# Changing a minibinder against a DUF4440 domain-containing protein

The target was a DUF4440 domain-containing protein from Actinomycetes.

Target sequence: MGVKMSSGPSVAAADRDVTAVADVPRRMMEAWASNDASAFASLFAPDGTMVLPGDVFQKGVDGIREFMTKCYAGPYKGTSVFGVPIDVRFTGPDTAILITQGGVMAPGEHSVAPDKEIRATWVLGKRDGAWLVEAYHNSPVRLP

Starting binder: SEDERELIRLAIRLRKALQRFIRVAQELRRFNERRKRRKPSPDGRGRDDDRAAELKREVRRAYREFIREWVRFRRFARAIRRRQ

Every structure and binding outcome here came from prediction, and none from experiment.

## Round 1: E33D/F66V

The pair E33D/F66V scored below the starting design, which remained the parent. On the binder's first helix, E33 had grazed target G108, and on the second, F66 had rested against target V84. Neither shorter replacement kept a steady contact, so either could have contributed to the drop.

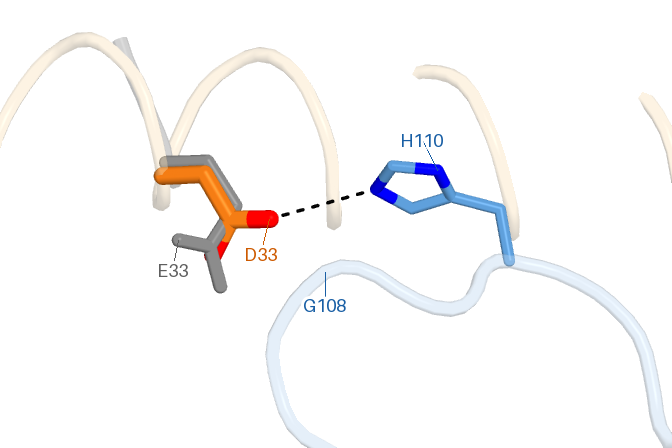
E33D beside target G108 and H110, with the old side chain in gray, the new one in orange and target residues in blue. The close-ups each come from a single predicted structure, whose polar contacts are dashed; the discussion ignores those that don't recur across predictions.

## Round 2: Y63H

Y63H was predicted to destabilize the complex. From the second helix, the tyrosine had hydrogen-bonded to the backbone of target A22 and lain against target R26 and M29. Histidine kept only the R26 contact, suggesting that its smaller ring could not span this patch.

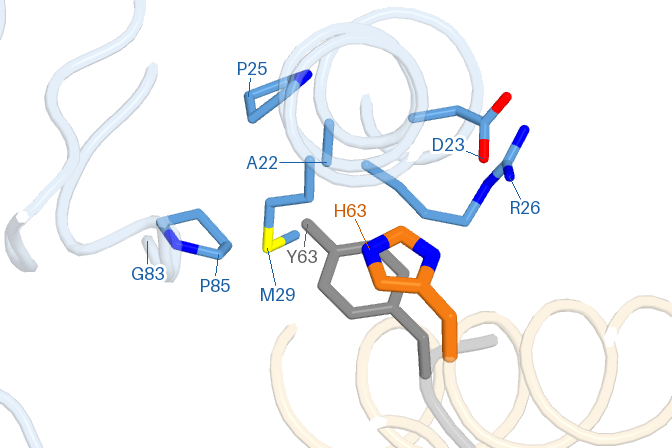
Y63H among target residues including A22, R26 and M29.

## Round 3: R29V

With R29V, the design scored far below the parent. This first-helix arginine had touched target M105 and hydrogen-bonded to target S80 and the backbone of A106 and E109. Valine lacks both the reach and the polar tip, which may explain why no reliable binding arrangement emerged.

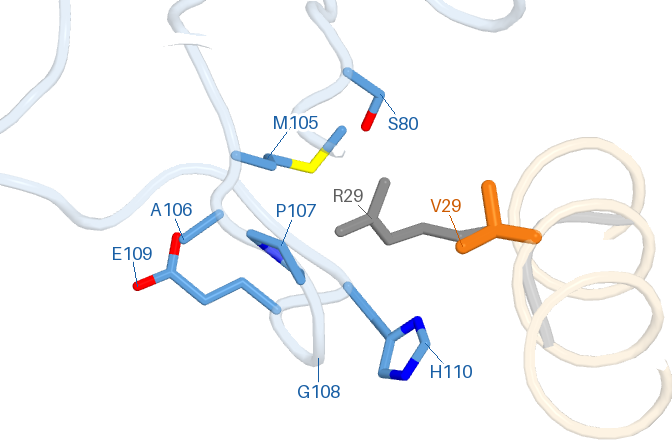
R29V laid onto the parent's pose, near target S80, M105, A106 and E109.

## Round 4: R29A/Y63Q

R29A/Y63Q was predicted to destabilize the complex greatly, and the binder's placement became uncertain. Alanine removed the arginine's hydrogen-bonding group, while glutamine removed the ring that had covered target R26 and M29. With both helices altered, the costs could not be separated.

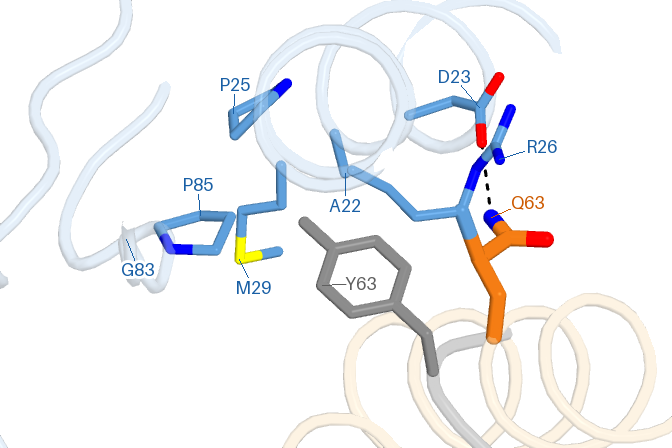
Y63Q with nearby target residues, including A22, R26 and M29.

## Round 5: F21M

F21M scored far below the parent and gave no dependable model of the complex. The first-helix phenylalanine had nestled against target M29, F82 and V84. Methionine is also hydrophobic, but a flexible chain probably fills this patch less well than a broad, rigid ring.

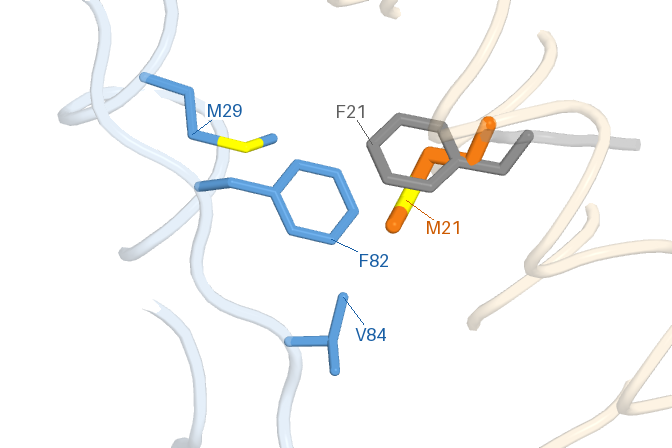
F21M facing target M29, F82 and V84.

## Round 6: V71K

A large predicted destabilization followed V71K, and the binder could not be placed with confidence. The second-helix valine had sat against D15 and V18 on a target helix. Although lysine could in principle pair with the aspartate, its long, charged side chain apparently suited this spot poorly.

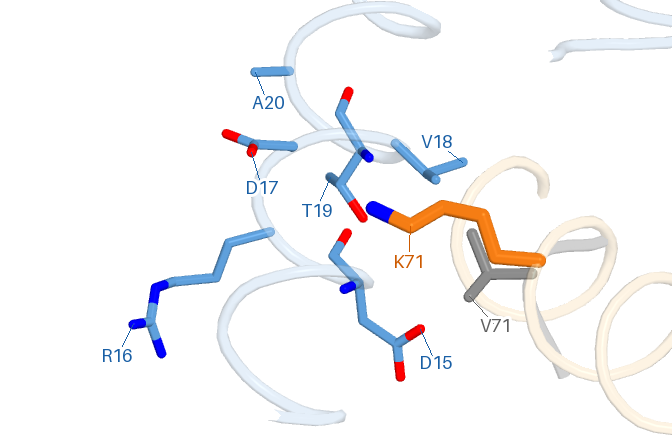
V71K overlaid on the parent's pose, beside target D15, V18 and T19.

## Round 7: R29L

R29L scored far below the parent, with no trustworthy bound position. Leucine offers more nonpolar surface than valine for meeting target M105, yet it too was a poor substitute. Arginine's length, charge or hydrogen bonding therefore seemed to matter here.

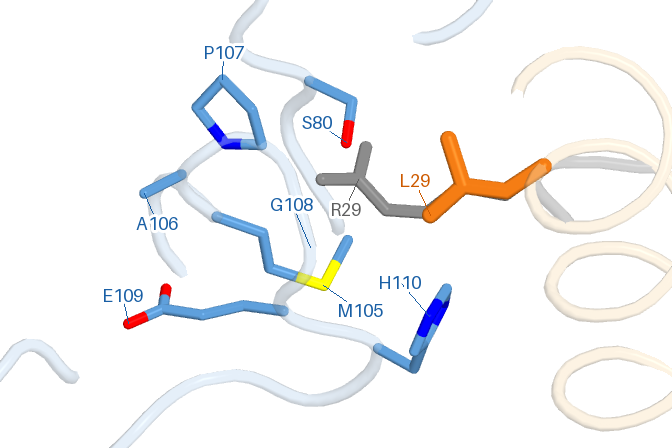
R29L superimposed on the parent's pose, with target S80 and M105 through H110.

## Round 8: R60D/I67Y

Together, R60D/I67Y were predicted to destabilize the complex severely, leaving its geometry unresolved. Binder R60 had formed a salt bridge with target E30 while lying near the like-charged target R26, so aspartate may have traded one repulsion for another. Binder I67 had fitted against target T19, A22 and P85, where tyrosine may be too bulky. Neither change was tested alone.

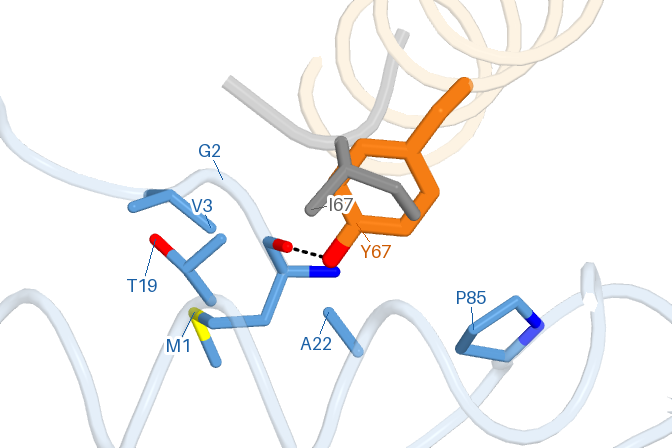
I67Y with target residues including T19, A22 and P85.

## Round 9: Q26L

The Q26L variant scored below the parent. On the first helix, leucine still touched target H110 but lost glutamine's hydrogen bond to that residue's backbone. A new contact between binder L18 and target F82 apparently did not make up for it.

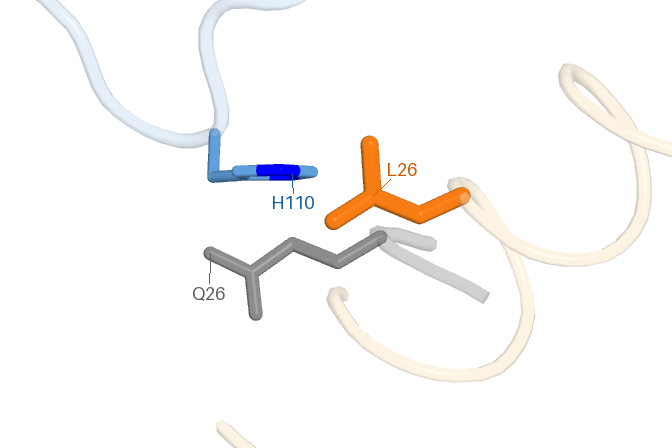
Q26L next to target H110.

## Round 10: F21L/Q26E

F21L/Q26E scored about level with the parent and was not adopted. Binder L21 kept contact with target F82 but no longer reached M29 or V84. Binder E26 stayed against target H110, with a hydrogen bond to the histidine replacing the one to its backbone. The tie could have meant two harmless changes or two opposing effects.

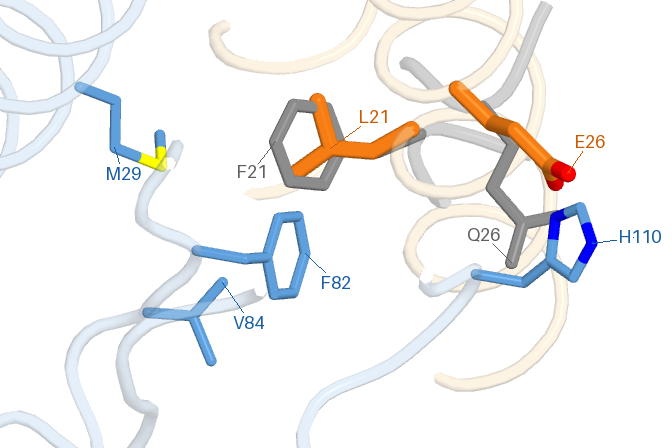
F21L/Q26E with target M29, F82, V84 and H110.

## Round 11: F21L

On its own, F21L scored far below the parent and yielded no convincing complex. As with methionine, losing the ring that spanned target M29, F82 and V84 appeared costly. By inference, Q26E had compensated in the previous round, although its effect alone remained unknown.

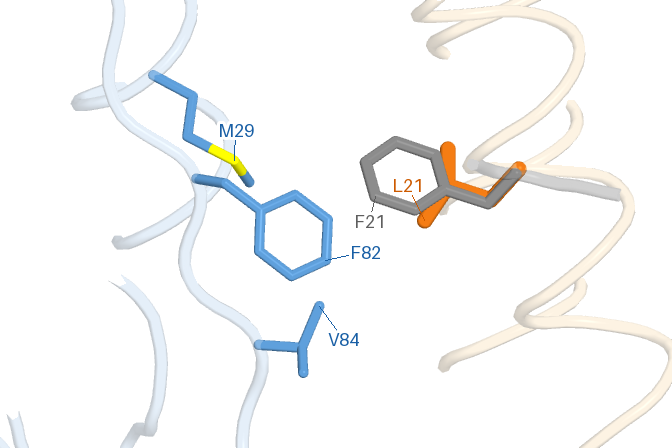
F21L placed on the parent's pose, against target M29, F82 and V84.

## Round 12: N32R

N32R was predicted to stabilize the complex, and this variant became the parent. The first-helix asparagine had made no steady target contact, whereas the longer arginine just brushed target A33. So light a touch does not readily explain the gain.

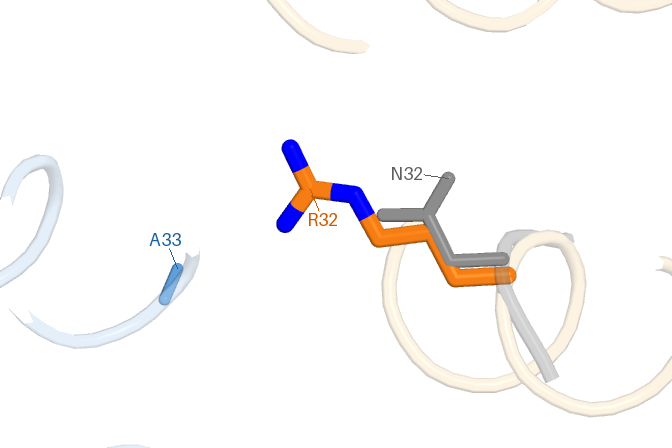
N32R near target A33.

## Round 13: Y63F/F66Y

Y63F/F66Y scored far below the new parent. Binder F63 lay against target A22, R26 and M29 but lacked the hydroxyl that had bonded to the A22 backbone. Binder Y66 still met target V84, now carrying a polar group. Elsewhere, binder L18 and R29 lost their packing against target V84 and M105, respectively. The missing hydroxyl, the added one or both could have been responsible.

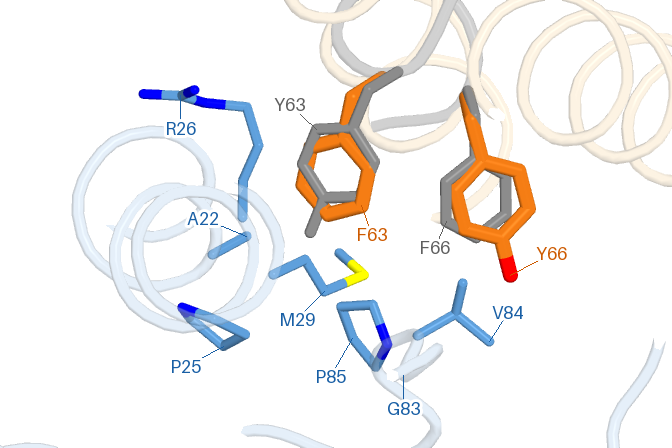
Y63F/F66Y among target residues including A22, R26, M29 and V84.

## Round 14: E33Y/R74L

E33Y/R74L left predicted stability essentially unchanged, and the parent was retained. Binder position 33 exchanged a hydrogen bond to the backbone of target G108 for packing against P107 and G108. Binder L74 only grazed target V88, losing arginine's bond to its backbone, but binder R78 picked up such a bond and may have compensated. Binder R29 also traded its bond with target S80 for one to the H110 backbone.

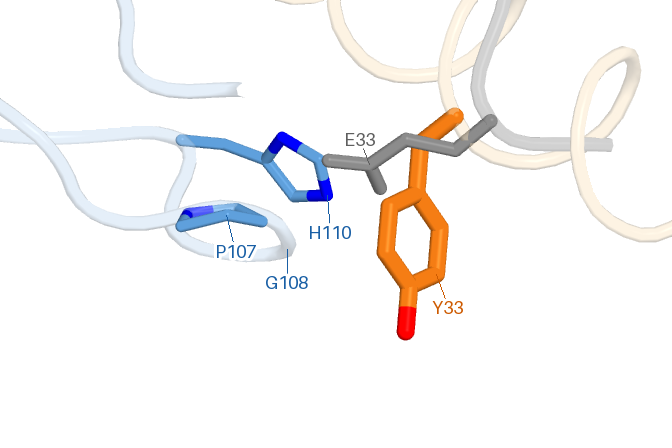
E33Y beside target P107, G108 and H110.

## Round 15: V71I/R74V

V71I/R74V was predicted to destabilize the complex sharply, and no reliable arrangement was found. Isoleucine may have crowded target D15 and V18, while valine's side chain could not hydrogen-bond to target V88. The tolerance of R74L casts some suspicion on V71I, but leucine and valine differ, and neither change was isolated.

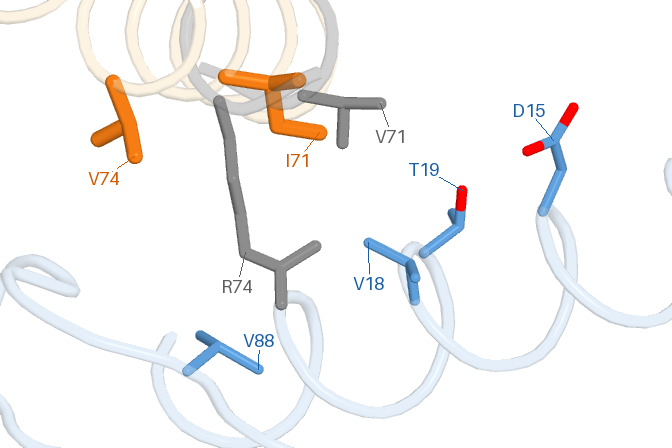
V71I/R74V with target D15, V18, T19 and V88.

## Round 16: R32I/R75A

The design carrying R32I/R75A scored far below the parent. Binder R32 had brushed target A33, while R75, on the second helix, had touched target V11 and formed a salt bridge with D15. Neither replacement held a steady contact. Losing the salt bridge and losing the recently gained arginine were both plausible causes.

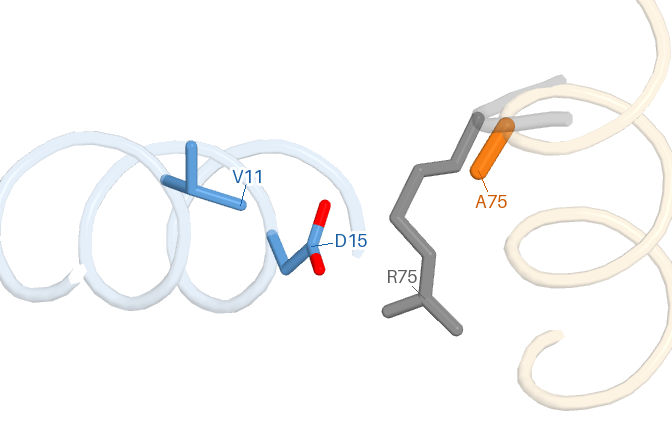
R75A facing target V11 and D15.

## Round 17: Y63E

Y63E brought a large predicted destabilization, with the binder's position left in doubt. Glutamate might have paired with target R26, but it cannot reproduce a ring's packing against R26 and M29. Complementary charge seemed a poor exchange for tyrosine's shape and hydrogen bond.

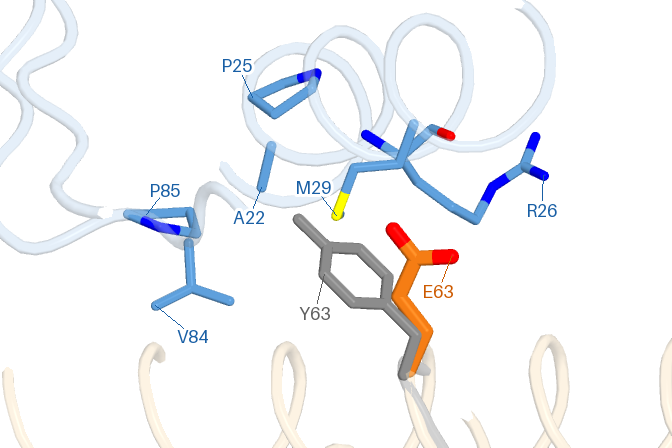
Y63E laid onto the parent's pose, near target A22, R26 and M29.

## Round 18: V71A

V71A scored far below the parent and produced no credible bound model. Alanine favors helices, so the likelier problem was lost packing against target D15 and V18. Alongside the earlier changes here, this suggested a close fit for valine.

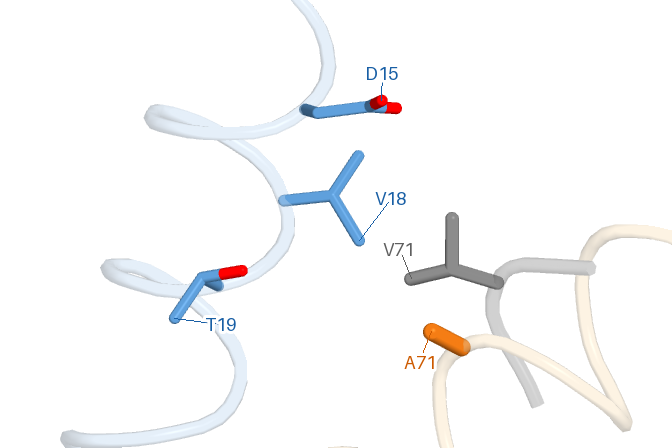
V71A beside target D15, V18 and T19.

## Round 19: L14Y/I22K

L14Y/I22K was predicted to stabilize the complex and was carried forward. On the first helix, position 14 had no steady target contact before or after, and K22 lay against target F82 as isoleucine had. Binder R29 gave up its bond to target S80, gaining packing against H110 and a bond to its backbone. Lysine can interact favorably with an aromatic ring, but these contacts did not establish which change helped.

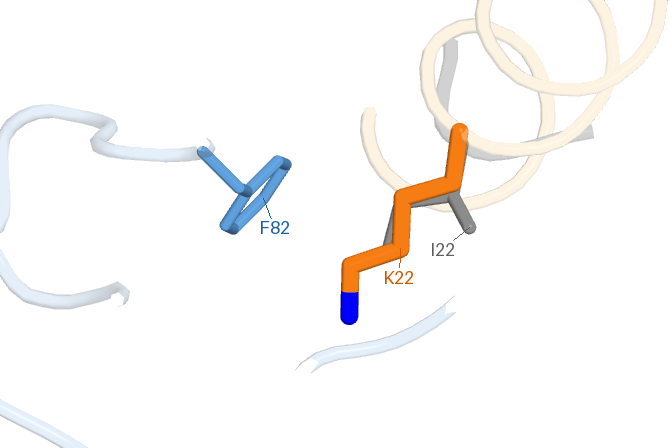
I22K against target F82.

## What this target wants from a binder

The best design combined L14Y/I22K/N32R and scored far above the start, with a confidently predicted interface.

Final binder: SEDERELIRLAIRYRKALQRFKRVAQELRRFRERRKRRKPSPDGRGRDDDRAAELKREVRRAYREFIREWVRFRRFARAIRRRQ

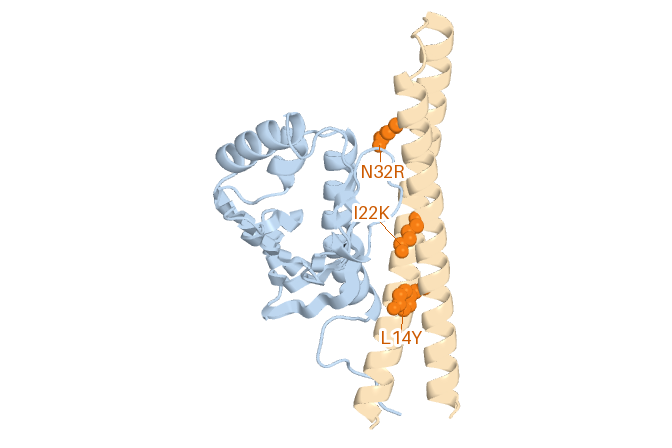
The whole final complex, with the target in pale blue, the binder in pale orange and side chains that differ from the start as orange spheres.

The predictions favor a closely fitted, largely nonpolar center: binder F21 against target M29, F82 and V84, binder Y63 across target A22, R26 and M29, and binder V71 against target D15 and V18. Binder F66, I67 and W70 extend this surface over target V84 through V88, although the first two were changed only in pairs and W70 was never varied.

Around that center, they favor polar side chains with reach. On the binder, these are arginine at 29 and a hydrogen-bonding residue at 26 near target H110, arginine at 32, and probably arginine at 75 opposite target D15. Binder Y14 and K22 are supported only as a pair, and positions 33 and 74 showed some joint tolerance.

The predictions disfavor aliphatic replacements at binder positions 26 and 29, removing the ring at 21 without compensation, replacing tyrosine at 63, and either shrinking or lengthening valine at 71. They also argue against sacrificing a well-packed side chain merely to place a charge near its opposite.